Interviewer: Which surface of the target does the binder cover?

Designer: The target is 5-formyltetrahydrofolate cyclo-ligase from Eubacterium. The binder, an antibody Fv, covers helical segments near its N-terminus and neighbouring loops and strands. All structures and outcomes here are computed, with no experimental check.

Interviewer: The target sequence is: MDLNILRKEIKQKRLSLDYQKFELYNLEINNTIINSKIYNSSKVVYCYCSVNNEVDMTLLMSDCLNKGKILALPKVIGNDMTFYTITDFNQLKKGYMKIPEPVTDNIAPKPDIVIVPGLAFTKEGKRIGYGAGFYDRYLKNIDTYKIGVGFNFQIVDELKQHENDINLDTIITNQIV

The starting design, numbered sequentially along each chain, is: VH: EVQLVQSGAEVKKPGESLKISCKGSGYIFTSDSIHWVRQAPGQRLEWMGSINYFFKDIAYNQKFKDRFVFSLDTSVSTAYLQISSLKAEDTAVYYCARAIRYTFPYWGQGTTVTVSS VL: DIQMTQSPSSVSASVGDRVTITCSASQGDDDSLNWYQQKPGKAPKLLIYHTQQKRSGVPSRFSGSGSGTDFTLTISSLQPEDFATYYCQYVEDDSYTFGGGTKLEIK

Folding the sequences together gives this model.
């Protein structure tokens, strides 16, 4: 598997995804998590702000705040990524790679679940990311339930991971094709 | 089905104000940005700017930083464009559009504004 | 600011003709250009996005291409319903710029 070819192929599939399907898939993925036992029993949820035509997780994030759960989002400082709590979306400003990041200084407590984006996944929970290794470094040292999110075309049969790549507990994709 | 329905045509005099509405349906209104586009008679489309409710971001094209105000009311799924101190050159059709992935796949029908003395 | 030059400003062609409309951006990359069709009295409709991606339901005779700063919309066999004005749109740094438009008249 050539990572550069895979990266290009996935990017093109995301760019060409039909508008109605894009919205339907985002809704399905968010609702699957919102209706799950693991999410509903969780008090502390780490999520992400989407870029590059990733799965849009704004419904899950809104549900977190509406239910009084602790929502935390990543902020990149130098080569490190840290999660900070927010209580209102006006506490976000664009930062690293134009991704909305917390402007609060409240470092998040230990997560009950972490929602993890990626380039590609296997059904077994293997993941490769965008090359900078932020999630892999951060998640290596925490014991939490890790949920990968992606579109179903991001599921591949096999991945060659680097030694430091993290594995996930479950992968949630759209089931509607 | 996604729909954006705009308020009706307006005839105004210079110096007056107006507020154009854009009501969304068929999608979760607060998950995207709403963009405003102006088209003067016989002229090109002009991007005026955008408002994103979720992140509270408002962006204005430099040309439209004065006298033009974007706002939202999520309780009625409606975006607004307010124009104050109207001038004759504000005569145009004003469109709202819903942006997805840096494209405008959905547009309102347009609101014709005529400013004449 | 990105300047968009769209040409021609108008074209008159017959049913069945091949029509080519071009846009040039003063700077930028090649994955941020969209094409819209606007019929008289109607809102614009998105035809082509991200340079060459065709929106669902757009007839096969429409195609987009381009690289760098030069982009083309092609209609391979003009039909009577293609009478419209066509606009390119370039996006950079969350700023949107429309071309001047091309009015297509069918004779």

Compare light-chain E92D, in CDR-L3, with the starting design. Which is predicted to bind more tightly?

Designer: Neither; they look equivalent. The acidic side chain gets shorter, but neither version keeps a steady contact with the target. The starting sequence remains the working design.

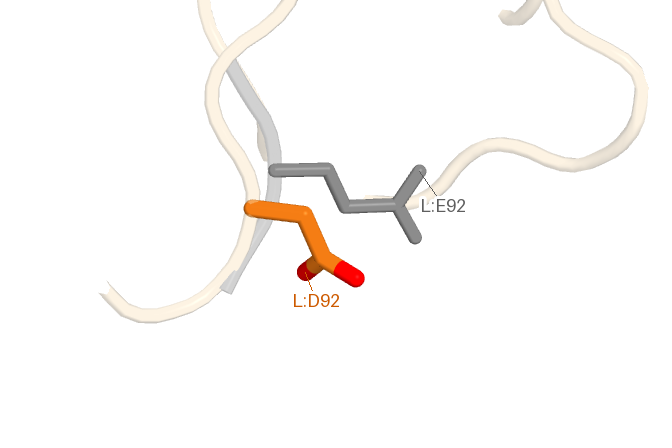
Light-chain E92D has no target residue close enough to draw; close-ups show the old side chain in gray, the new in orange and target residues in blue. Only one of the repeated predictions is pictured each time, with dashes for its possible hydrogen bonds; the text goes by what most predictions agree on, which may be fewer bonds.

Interviewer: Does heavy-chain F54L, in CDR-H2, improve predicted affinity?

Designer: No, it holds steady. Phenylalanine rests against target T58, M61 and F89. Leucine gives up M61 but keeps the other two, while heavy-chain K56 gains a salt bridge with target D88. An aromatic ring seems optional here. The change is not kept.

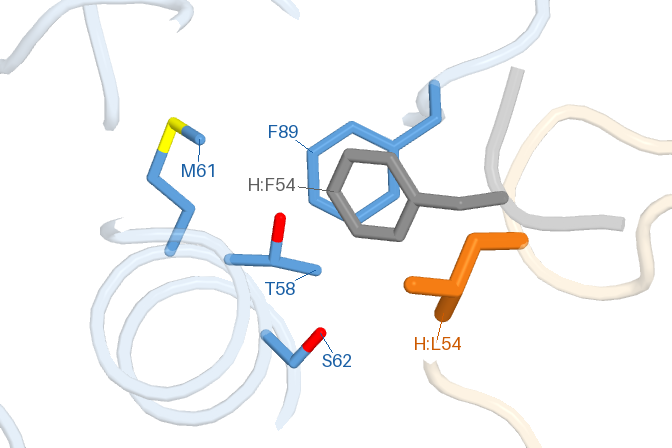
Heavy-chain F54L with target T58, M61, S62 and F89.

Interviewer: Which way does predicted affinity move with heavy-chain R101W, in CDR-H3?

Designer: Sharply downward. Arginine hydrogen-bonds to the backbone of target R14 and L17 and lies against L17, F22 and N53. With tryptophan, the binder cannot be placed reliably. A broad, rigid ring may not fit where a flexible chain does.

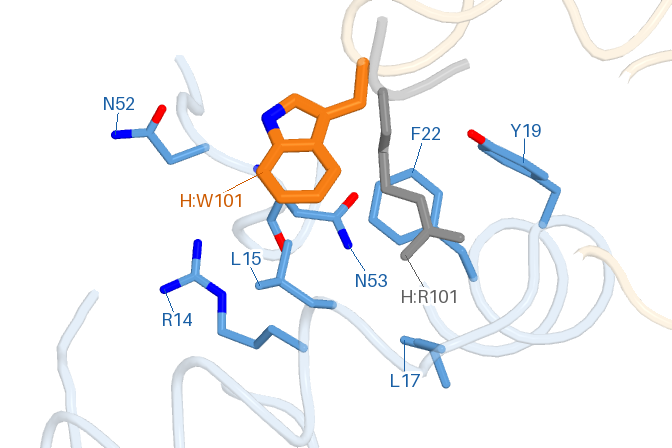
Heavy-chain R101W with target R14, L17, F22 and N53.

Interviewer: Would heavy-chain Y106E, also in CDR-H3, be expected to tighten or loosen the grip?

Designer: Loosen it greatly. The tyrosine only grazes target Y19, Q20 and E23, yet glutamate leaves the binding arrangement uncertain. Its charge might repel E23, or the ring might support the antibody's loop.

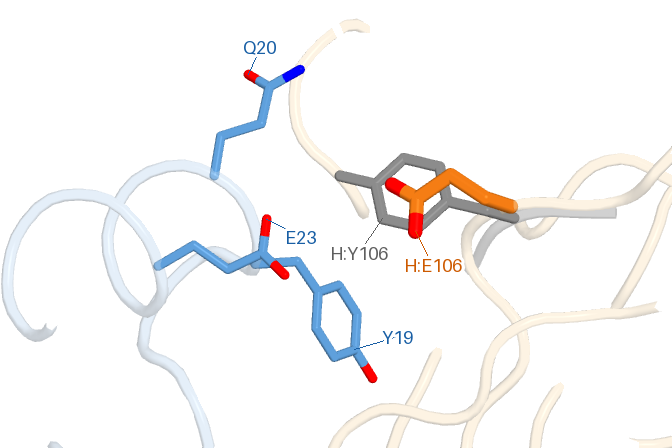
Heavy-chain Y106E with target Y19, Q20 and E23.

Interviewer: Is heavy-chain F54W predicted to bind worse than the working design?

Designer: Yes, worse. Tryptophan keeps target T58 and F89 but loses M61, and heavy-chain I100 loses contact with target E23. Leucine gives up M61 harmlessly, so the extra bulk is the likelier cause.

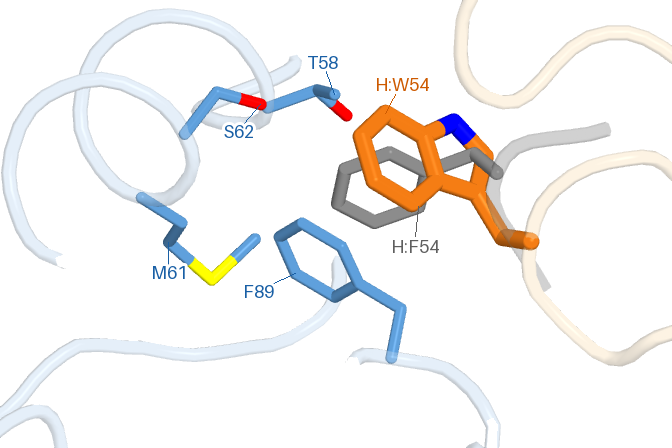
Heavy-chain F54W with target T58, M61, S62 and F89.

Interviewer: Between heavy-chain I100H, in CDR-H3, and the working design, which is predicted to bind more tightly?

Designer: The working design, by far. Isoleucine nestles against target Y19, F22 and E23, whereas histidine yields no dependable bound structure. A polar ring is probably a poor substitute for a branched hydrocarbon against those aromatic residues.

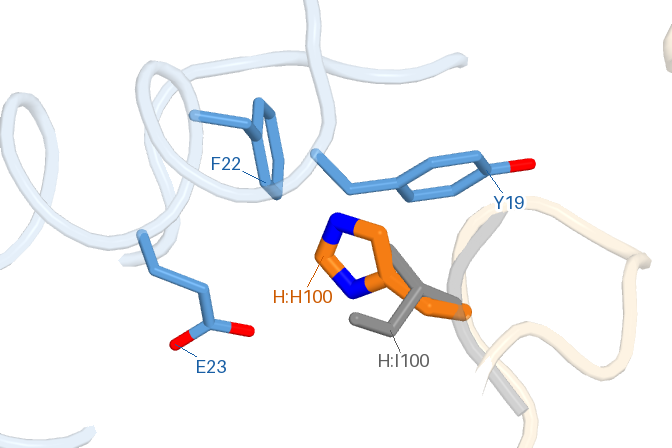
Heavy-chain I100H with target Y19, F22 and E23.

Interviewer: Can you tell me whether light-chain Q53N, in CDR-L2, improves predicted affinity?

Designer: Yes, it improves. Glutamine hydrogen-bonds to target Q12 and touches S16; the shorter asparagine keeps only S16. Losing a hydrogen bond does not explain the gain, so the reason is unclear. Q53N enters the working design.

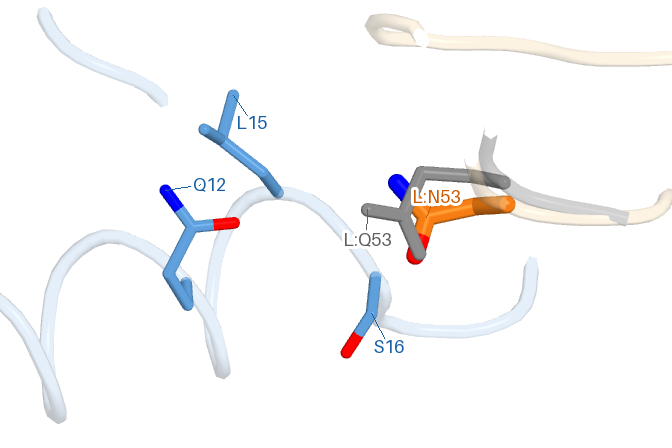
Light-chain Q53N with target Q12, L15 and S16.

Interviewer: In which direction does heavy-chain T30F/F54L/F55Y move predicted affinity?

Designer: Upward. In CDR-H1, T30 has no steady contact, while F30 brushes target T58. In CDR-H2, L54 again gives up target M61. F55 touches target L92 and P100 in the working design, and Y55 adds C49 and F89. Heavy-chain S31 also gains a hydrogen bond to target D56, while heavy-chain K56 loses target N90.

Broader packing may help, but no single change can take the credit. All three join the working design.

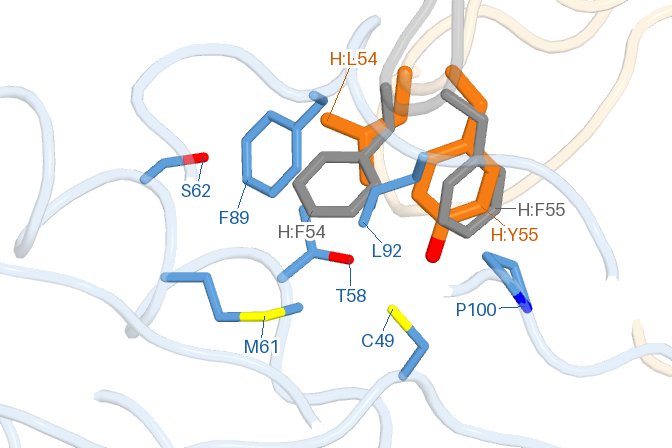
Heavy-chain F55Y and F54L with target C49, T58, M61, F89, L92 and P100.

Interviewer: Would heavy-chain Y55W tighten or loosen the modelled grip?

Designer: Neither, likely. Tryptophan keeps target L92 and P100 but loses C49 and F89. That suggests the first pair is enough to seat a large ring. Tyrosine stays.

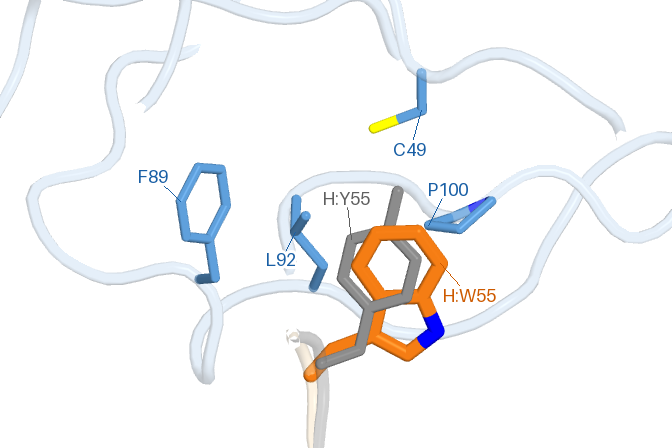
Heavy-chain Y55W with target C49, F89, L92 and P100.

Interviewer: Is heavy-chain R101M a worse binder in the predictions?

Designer: No, they're comparable. Methionine loses arginine's hydrogen bonds to the target backbone but keeps L17, F22 and N53 and adds Y19. Heavy-chain Y102 now hydrogen-bonds to the backbone of target N52 and touches N53, and light-chain Y49 bonds to the backbone of target L17, perhaps compensating.

Taken with the tryptophan result, this suggests a slender, flexible shape matters more than charge. The working design retains arginine.

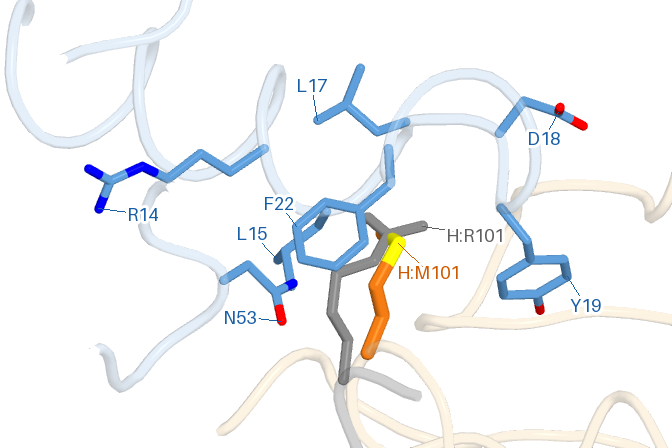
Heavy-chain R101M with target R14, L17, Y19, F22 and N53.

Interviewer: Compare heavy-chain L54I with the working design. Which has the stronger predicted binding?

Designer: They look equivalent. Both isomers lie against target T58 and F89, so this patch seems indifferent to where the side chain branches. Leucine stays.

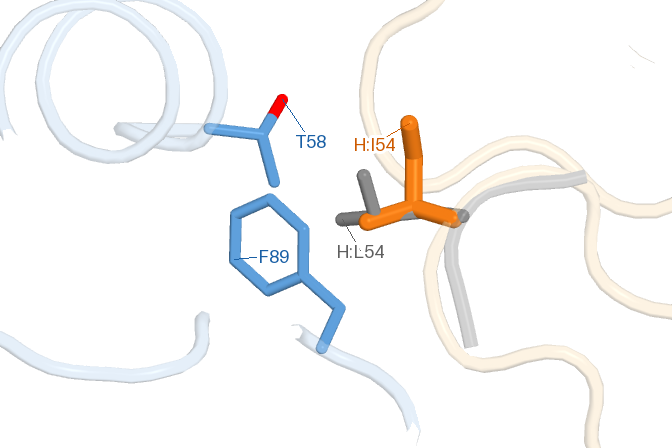
Heavy-chain L54I with target T58 and F89.

Interviewer: Does heavy-chain F30S improve the computed affinity?

Designer: No, it is steady. Phenylalanine only brushes target T58, and serine brushes D56 and T58. Heavy-chain F29 now meets T58, and heavy-chain S31 gains a backbone hydrogen bond with it. The ring seems dispensable, perhaps because its neighbours adjust, but the working design keeps it.

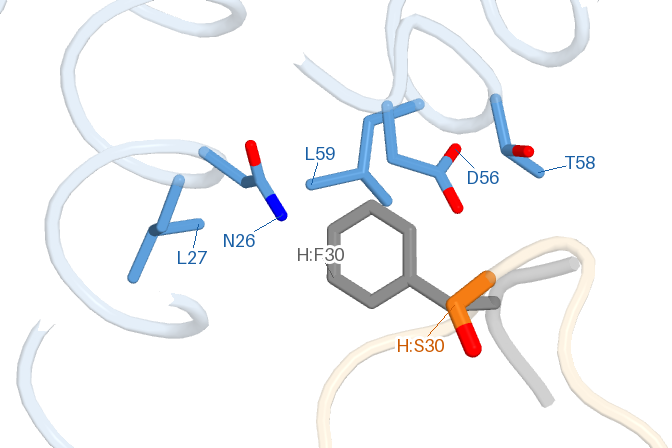
Heavy-chain F30S with target N26, D56, T58 and L59.

Interviewer: Where does predicted affinity go with heavy-chain P105L, in CDR-H3?

Designer: Downward. Both residues touch target Y19. With leucine, heavy-chain R101 gains contact with that ring, but light-chain framework residue L46 loses it. The compact, rigid proline may help shape the pocket that both chains form around Y19.

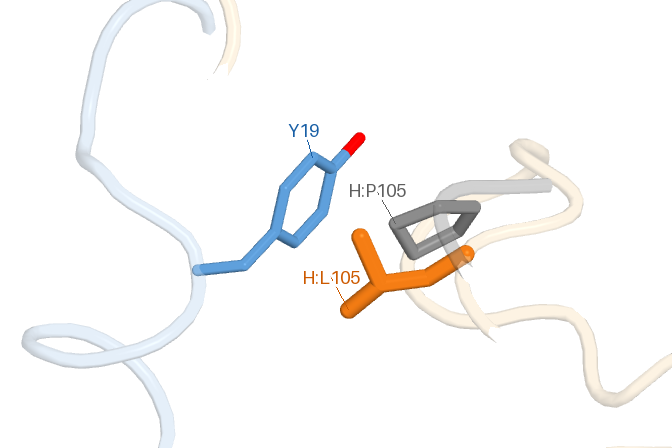
Heavy-chain P105L with target Y19.

Interviewer: Would heavy-chain F30T/S31T/R101M be expected to tighten or loosen the grip?

Designer: Loosen it. T30 grazes target D56 and T58, T31 keeps serine's hydrogen bond to D56 and adds contact with T58, and M101 again trades hydrogen bonds for contact with Y19. Heavy-chain Y106 also reaches target Y19, but that residue loses its hydrogen bond with heavy-chain T103 and its packing with light-chain L46 and Y49.

The disturbed pocket is a plausible cause. R101M alone is neutral, so the loss presumably involves the other changes or the combination.

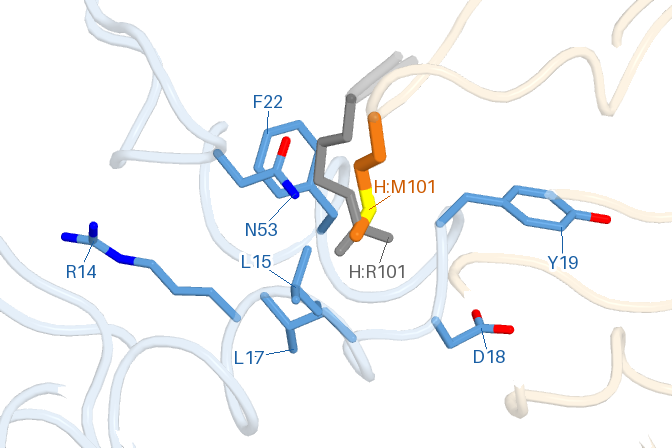
Heavy-chain R101M with target R14, L17, Y19, F22 and N53.

Interviewer: Is heavy-chain Y102N, in CDR-H3, predicted to bind worse than the working design?

Designer: No, it's better. Tyrosine has no steady target contact, and asparagine just reaches target N52. A small polar residue may sit more easily beside that polar loop, though so faint a contact explains little. The change is kept.

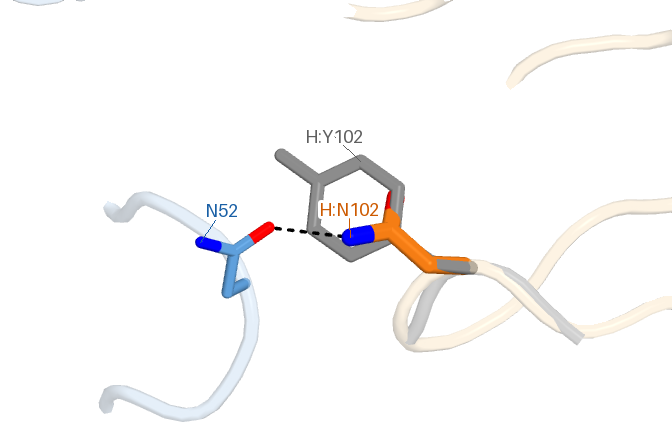
Heavy-chain Y102N with target N52.

Interviewer: Which design is best overall?

Designer: The one with heavy-chain T30F/F54L/F55Y/Y102N and light-chain Q53N. It is predicted to bind far better than the start, and its interface is modelled with confidence. Its sequence is: VH: EVQLVQSGAEVKKPGESLKISCKGSGYIFFSDSIHWVRQAPGQRLEWMGSINYLYKDIAYNQKFKDRFVFSLDTSVSTAYLQISSLKAEDTAVYYCARAIRNTFPYWGQGTTVTVSS VL: DIQMTQSPSSVSASVGDRVTITCSASQGDDDSLNWYQQKPGKAPKLLIYHTQNKRSGVPSRFSGSGSGTDFTLTISSLQPEDFATYYCQYVEDDSYTFGGGTKLEIK

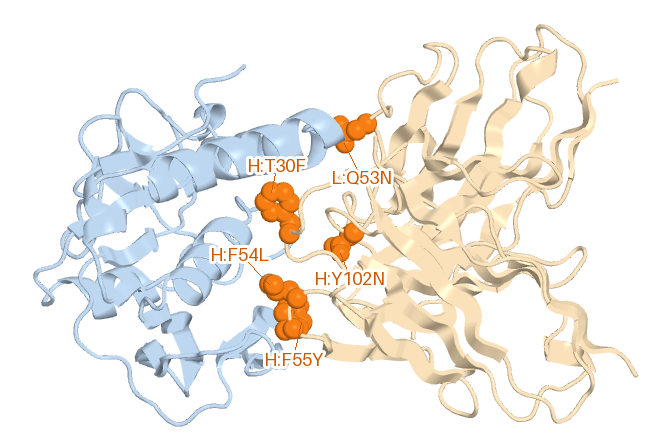
The whole final complex, with the target in pale blue, the binder in pale orange and side chains that differ from the start as orange spheres.

Interviewer: What does this target want from a binder?

Designer: The predictions favor a snug pocket around target Y19, built from heavy-chain I100, T103 and P105 and light-chain L46 and Y49. Beside it, heavy-chain 101 suits a long, flexible side chain, arginine or methionine, lying against target L17 and F22.

At a second patch, they favor a medium-sized hydrophobic residue at heavy-chain 54, against target T58 and F89, and an aromatic at 55, over L92 and P100. Heavy-chain S31 hydrogen-bonds to target D56, while position 30 accepts a small or large residue. Asparagine is preferred to the original residues at heavy-chain 102 and light-chain 53.

Salt bridges link heavy-chain R98 to target E23, and light-chain D31 and D94 to target K11 and K94, although no change probes them. On the heavy chain, the predictions argue against tryptophan at 54 or 101, histidine at 100, leucine at 105 and glutamate at 106, and for caution with anything that pulls the light chain off target Y19.